Side-chain substitutions in a minibinder against a DUF3127 protein

The target was a DUF3127 domain-containing protein from Bacteroidota: MSTEITGKVVKILPEQKGQGKNGTWVKQEFVIETMDQYPKKACFSAWGDKTAAIKQLITGDEITVSFNIESREYNERWYTDLRAWKIVKGSQTTSSPNINDAPPLSENDIPPEEESSDLPF

The starting design was a helical minibinder of 78 residues: SLEKEEAIKDINMALSFLDEMEEQGDKSPAGIFDAANFAKDALREYGYSQYVARVDRAAFNLRSLIRALEKIRKEILN

The predicted pose of the binder on its target:
């Protein structure tokens, strides 16, 4: 199920990494603040290749985060995890790549890397 | 296939995280759930959703989660 939230980046936590007999791991978290009347902070995590988008973030960026939400009970307490899988900057020119005032070009076949995770800003 | 390779890569990453927890004597529920949820997301993404419930059931402690992921990895590779 696709769930999205838009906010301003307020903190980018240090990358966490390690290794063991099964290879390496990397995880990174970041915090956004919503821009509504009563702003709220949300902390997201990403693992592995999904951390690449976090490295391009700057505090103050307006972004839309696509994420999975899952909770699990332990000792009668609920733990909730927000795992980001897509980050799109929403504060730059949302106009089309070269035609910001025209209808967007029809591109049903999205190129794999350069545009798959980045919507027009 | 690329889906199999990507699933194995992410399962190994979850196992590496769990191995480090085990070496440090860290049995925190948060770490176990982080790794389990990451693994379940990868299994869903790469076409191995049939294993998601098995990971979820095993995530009640560190060793059970490690064993479940190792078995799933073996099954995917076969």

The site lay mostly on the target's strands. Binder helix 1 met the Lys21–Asn22 loop, Trp25 and Trp47, while helix 2 faced Trp47, Tyr74, Tyr79 and charged residues including Lys27, Glu70, Arg72, Asp81 and Arg83. All structures and binding changes were computed, and none was measured. Each candidate was built on the best design so far, the incumbent, and compared with it. Below, substituted residues are the binder's and their contact partners are the target's.

The first candidate combined Asp19Gln, Phe33Asp, Ala35Met and Lys40Trp. Asp19 had hydrogen-bonded to Asn22, Phe33 had rested against Arg72, Tyr74 and Tyr79, Ala35 had grazed Trp47, and Lys40 had paired with Glu70. With these substitutions, the binder was predicted to bind far worse. No reliable pose emerged, and although losing an aromatic contact and a salt bridge could have been costly, no single change could be blamed.

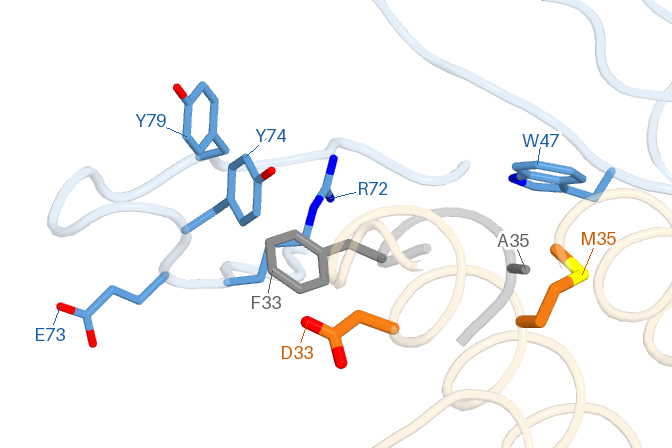
Phe33Asp and Ala35Met near Trp47, Arg72, Tyr74 and Tyr79, with old side chains gray, new ones orange and target residues blue. Each close-up shows one of several predicted models, with close polar atoms joined by dashes; the description keeps to bonds found in a majority of the models.

Phe17Val and Ala59Ile replaced a ring lying against Trp25 and Trp47 and a loop residue just reaching Arg72. Predicted affinity stood far below the incumbent's. The complex could not be placed with confidence, perhaps because valine was too small to span both tryptophans, though isoleucine may have contributed.

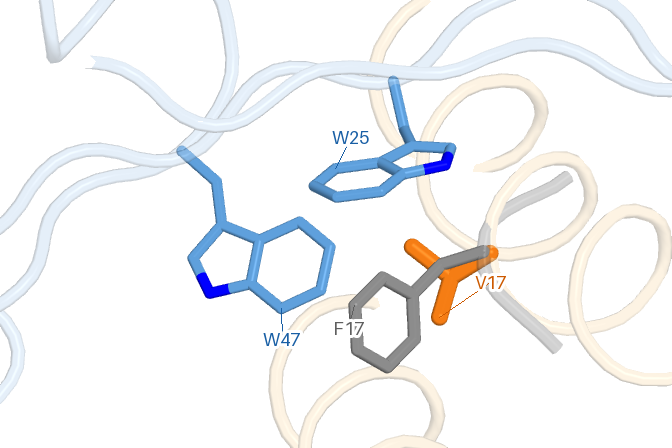
Phe17Val, overlaid on the earlier pose, with target Trp25 and Trp47.

Met13Glu, Pro29Phe, Ala59Leu and Arg73Asn came together. Met13 had nestled against Trp25, Trp47 and Gly48, Pro29 had met Tyr74, Ala59 had grazed Arg72, and Arg73 had hydrogen-bonded to Asn22. The model suggested much lower affinity. The pose was uncertain, and a charge placed against the tryptophans was one plausible cause.

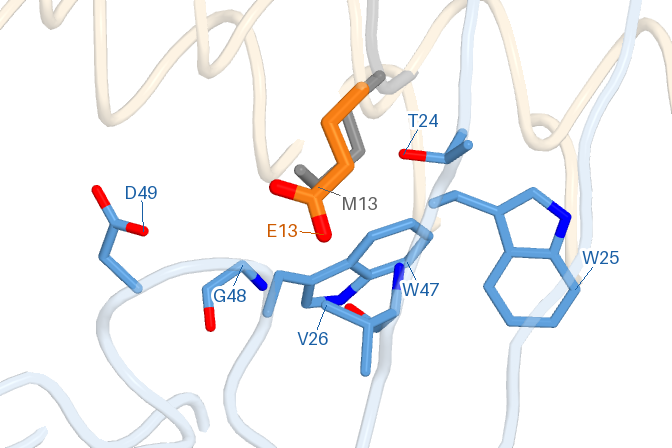
Met13Glu, overlaid on the earlier pose, with target Trp25, Trp47 and Gly48.

Asp56Asn and Ala59Glu moved an acidic group. Asp56 had held Arg72 by a salt bridge and a backbone hydrogen bond, whereas Ala59 had hardly reached it. The pair was likely neutral for binding and was not kept. Asn56 made little contact and Glu59 took over the bridge, so gain and loss may have cancelled.

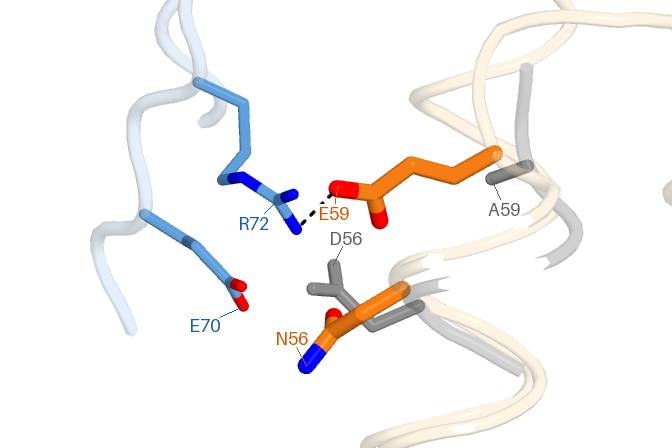
Asp56Asn and Ala59Glu beside target Glu70 and Arg72.

Met13Leu and Phe38Val altered two residues touching Trp47, the former also meeting Trp25 and Gly48. So modified, the binder was expected to bind far worse. It had no dependable pose from which to read the cause.

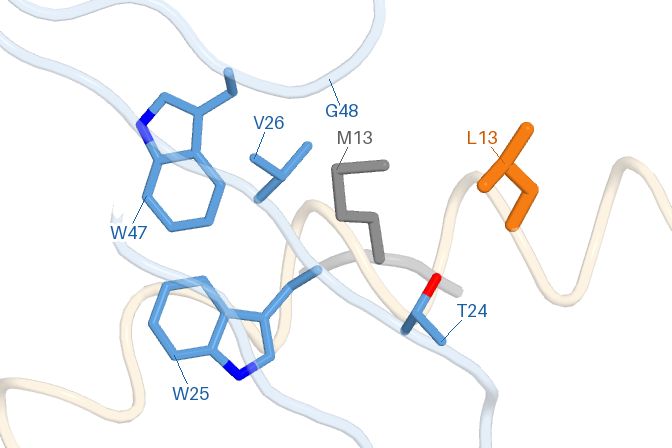
Met13Leu, overlaid on the earlier pose, with target Trp25, Trp47 and Gly48.

Met13Leu was then made alone, against the same tryptophans. Computed affinity stood far below that of the incumbent, again without a reliable pose. Leucine was thus sufficient for the loss, possibly because its branched side chain could not follow the surface as flexible methionine did.

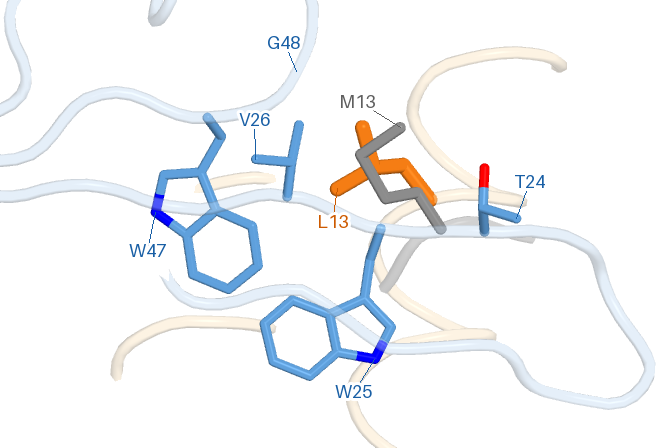
Met13Leu beside target Trp25, Trp47 and Gly48.

Ala59Tyr enlarged the loop residue that grazed Arg72. The model suggested that this left affinity far lower. The ring may have been too bulky, but no trustworthy contacts were available to confirm this.

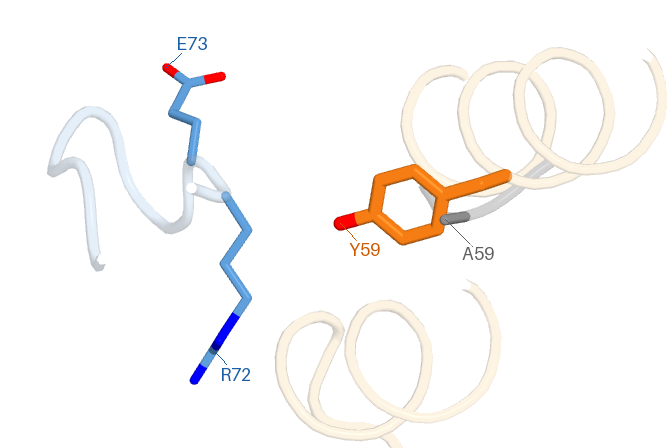
Ala59Tyr near target Arg72 and Glu73.

Asp34Glu lengthened a helix 2 residue that formed a salt bridge with Lys27, touched Trp47 and lay near Asp81. It was likely beneficial for binding, and the candidate became the incumbent. Glu34 kept the bridge, perhaps with better geometry. The contacts did not otherwise explain the gain, since it left Trp47 and approached acidic Glu29, while binder Arg44 lost its bridge to Glu70.

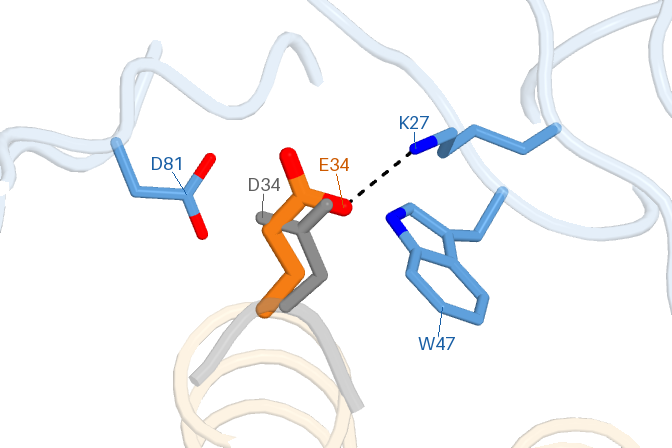
Asp34Glu among target Lys27, Trp47 and Asp81.

Glu20Asp and Phe38Val shortened residues that had, respectively, hydrogen-bonded to Trp25 and leaned on Trp47. The binder was predicted to bind better, and both were carried forward. These contacts survived, binder Glu34 regained Trp47, and binder Arg44 again paired with Glu70. Smaller side chains may have let the helices settle, though neither substitution could be credited alone.

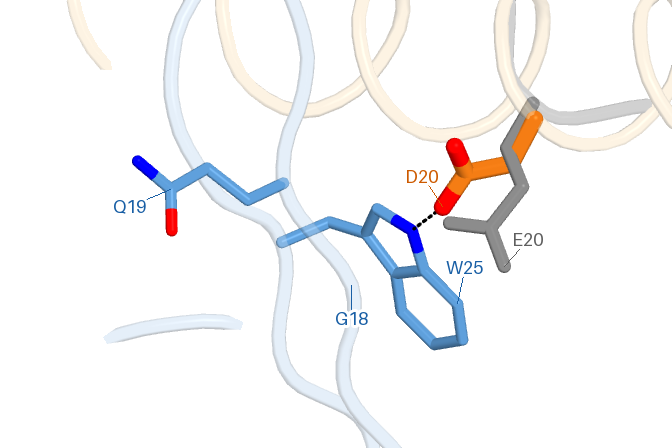
Glu20Asp near target Gly18, Gln19 and Trp25.

Lys9Ala and Asp56Ser replaced the salt-bridge partners of Asp49 and Arg72. Modelled affinity stood far below the incumbent's, and the pose was unresolved. Removing two separate charge pairs without compensation was a plausible reason.

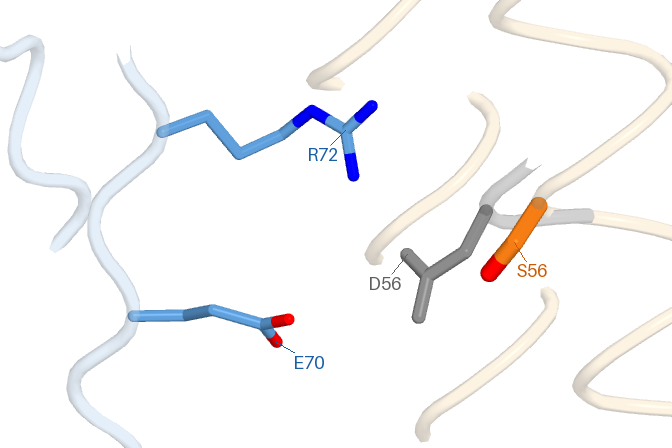
Asp56Ser, overlaid on the earlier pose, with target Glu70 and Arg72.

Another candidate carried Asn12Asp, Ser16Thr, Asp19Asn and Phe33Tyr. Asn12 had grazed Asn22, Ser16 had hydrogen-bonded to the Gly23 backbone, Asp19 had bonded to Asn22, and Phe33 had met Arg72 and both tyrosines. The model suggested far lower affinity and gave no convincing pose. Extra bulk at position 16 or 33 might have been responsible, but the effects could not be separated.

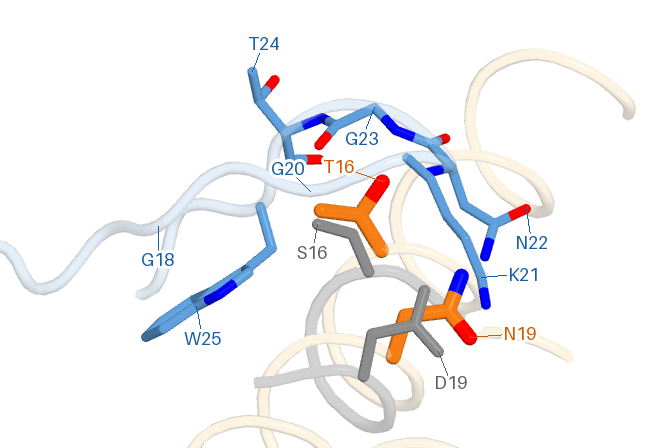
Ser16Thr and Asp19Asn, overlaid on the earlier pose, along target Gly20 to Trp25.

Ala59Glu, at the edge of Arg72, was next made with Asp56 intact. It was likely neutral for binding and was not retained. Glu59 only brushed Arg72 and Tyr74, perhaps because binder Asp56 already engaged the arginine.

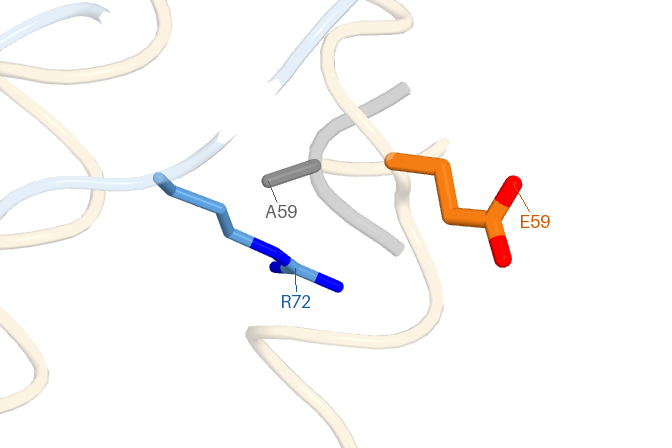
Ala59Glu near target Arg72, with the old binder overlaid on the new pose.

Phe17Tyr and Asp20Trp changed the ring touching both tryptophans and the acid bonded to Trp25. The binder was predicted to bind about equally well, so the incumbent stayed. Tyr17 reached both tryptophans, and Trp20 lay against Trp25 without the hydrogen bond, suggesting that aromatic packing could compensate.

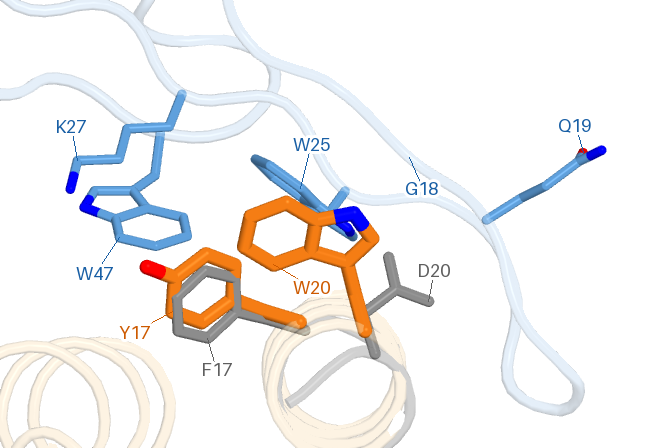
Phe17Tyr and Asp20Trp beside target Trp25 and Trp47.

Asp56Phe removed the acid that paired with Arg72 and sat near Glu70. Computed affinity stood roughly level with that of the incumbent, which remained. Phe56 kept the backbone hydrogen bond and lay against Arg72. This packing, with less repulsion from Glu70, may have offset the lost salt bridge.

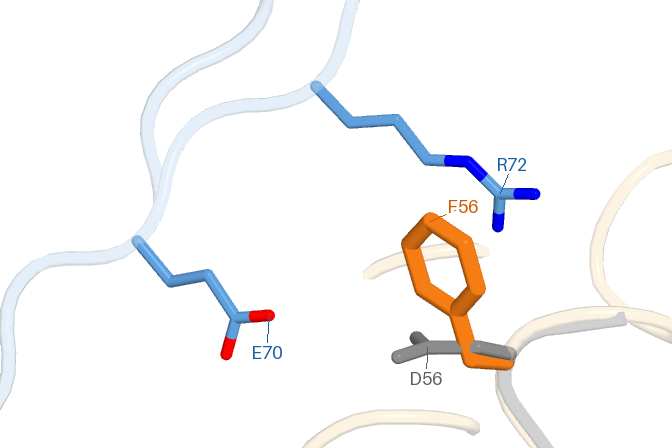
Asp56Phe beside target Glu70 and Arg72.

Ser16Ala, Asp19Glu, Gln24Lys and Ser64Ala followed. Ser16 had touched Asn22, Thr24 and Trp25 and bonded to Gly23, Asp19 had bonded to Asn22, and the other two had made no lasting contact. The set was likely beneficial for binding and gave the new incumbent. Ala16 fitted against Gly23, Thr24 and Trp25, while Glu19 added packing and backbone hydrogen bonds at Lys21 and Asn22. Positions 24 and 64 stayed off the interface, so a fuller grip on the loop was the probable, though unisolated, cause.

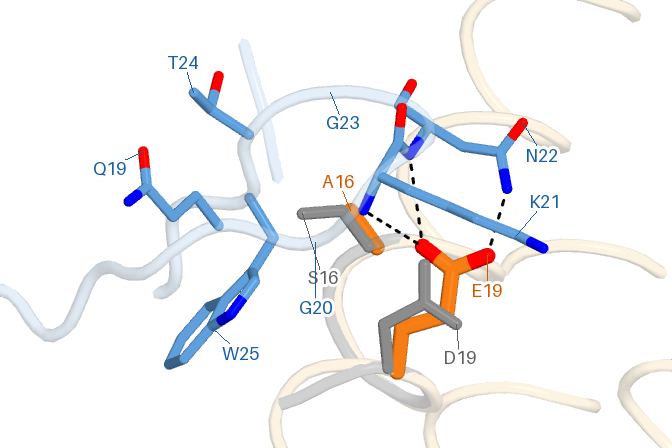
Ser16Ala and Asp19Glu along target Gln19 to Trp25.

Pro29Lys replaced a residue resting on Tyr74 and Tyr79. With lysine, the binder was expected to bind about as well, and proline was kept. Lys29 still met Tyr74, suggesting that this position's contact with Tyr79 was dispensable.

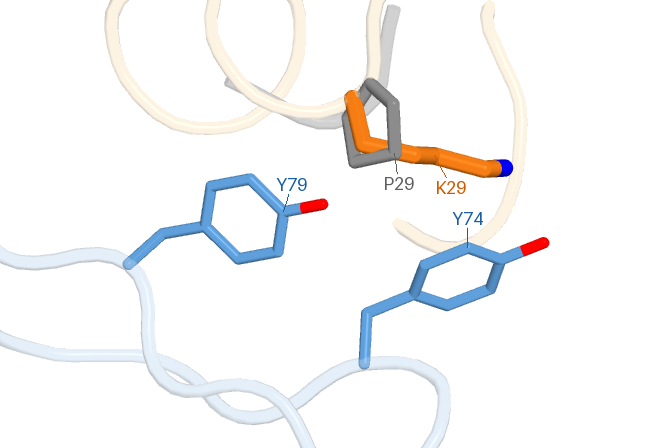
Pro29Lys beside target Tyr74 and Tyr79.

Met13Ser and Asn37Asp altered the methionine on the tryptophans and an asparagine that touched Glu70 and Arg83 and hydrogen-bonded to Asp81. Predicted affinity stood far below the incumbent's. Ser13 scarcely reached the tryptophans, and Asp37 gained a salt bridge to Arg83 but sat near acidic Glu70 and Asp81. Lost packing and repulsion could both have contributed.

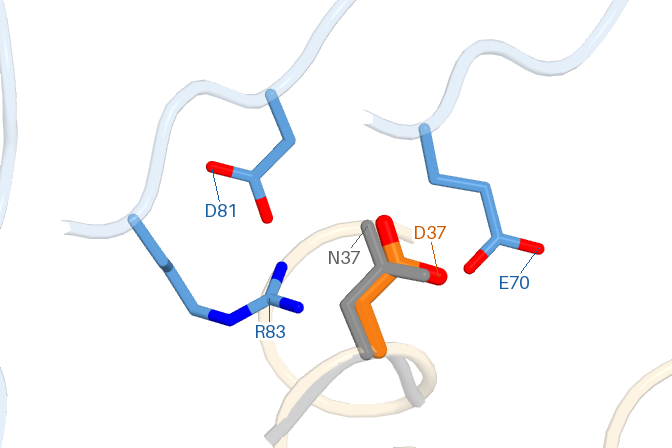
Asn37Asp among target Glu70, Asp81 and Arg83.

Phe33Ser removed the ring lying against Arg72, Tyr74 and Tyr79. The model suggested that this left affinity much lower. Ser33 merely grazed Arg72, and binder Pro29 and Ala30 lost Tyr79, implying that the ring had also supported its neighbours' packing.

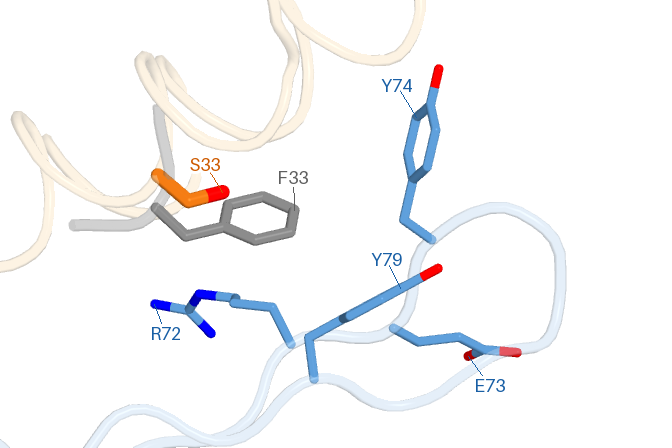
Phe33Ser near target Arg72, Tyr74 and Tyr79.

Met13Leu, Ala16Gly, Glu19Asp and Asp20Glu changed helix 1 residues touching, respectively, both tryptophans, Gly23 to Trp25, the Lys21–Asn22 loop, and Trp25. Together they were likely detrimental to binding and were not kept. Asp19 and Glu20 preserved the hydrogen bonds, but Leu13 lost Gly48 and Gly16 made only faint contacts. Thinner packing, or glycine's tendency to loosen helices, may have been responsible.

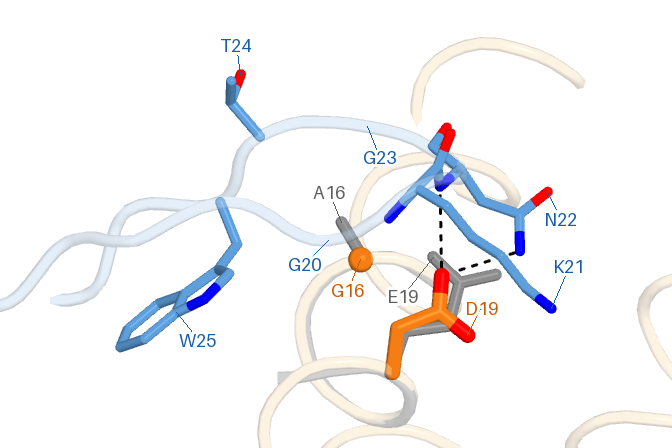
Glu19Asp and Ala16Gly along target Gly20 to Trp25.

The best design, predicted to bind far better than the start, carried Ser16Ala, Asp19Glu, Glu20Asp, Gln24Lys, Asp34Glu, Phe38Val and Ser64Ala: SLEKEEAIKDINMALAFLEDMEEKGDKSPAGIFEAANVAKDALREYGYSQYVARVDRAAFNLRALIRALEKIRKEILN

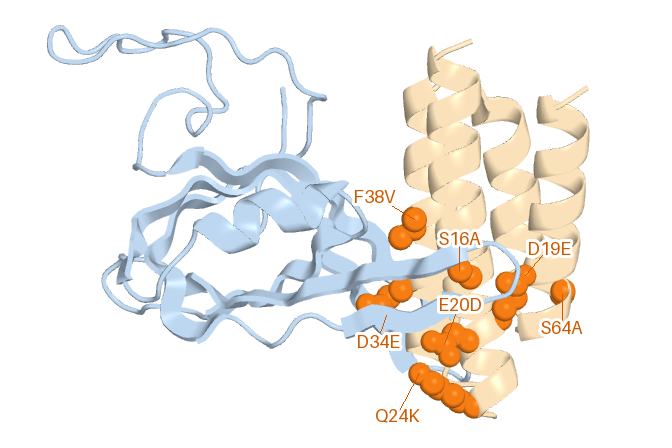
The final complex, with the target pale blue, the binder pale orange and side chains differing from the start as orange spheres.

The predictions favored two hydrophobic anchors on the binder: Met13 with an aromatic residue at 17 against target Trp25 and Trp47, and Phe33 against target Arg72, Tyr74 and Tyr79. Glutamate was preferred to aspartate at 34, opposite target Lys27. In combinations, they also favored small Ala16 with long, acidic Glu19 at the target loop, and the shorter Asp20 and Val38 beside the tryptophans. Binder Lys9, Asn37, Lys40, Asp41 and Arg44 supplied polar partners for the charged surface, while positions 29 and 56 tolerated some change. The predictions argued against leucine at 13, serine at 33 and tyrosine at 59 and, on evidence from combined substitutions only, against polar residues at 13, valine at 17, glycine at 16, an acid at 37, and removing the salt bridges at 9 and 56 together.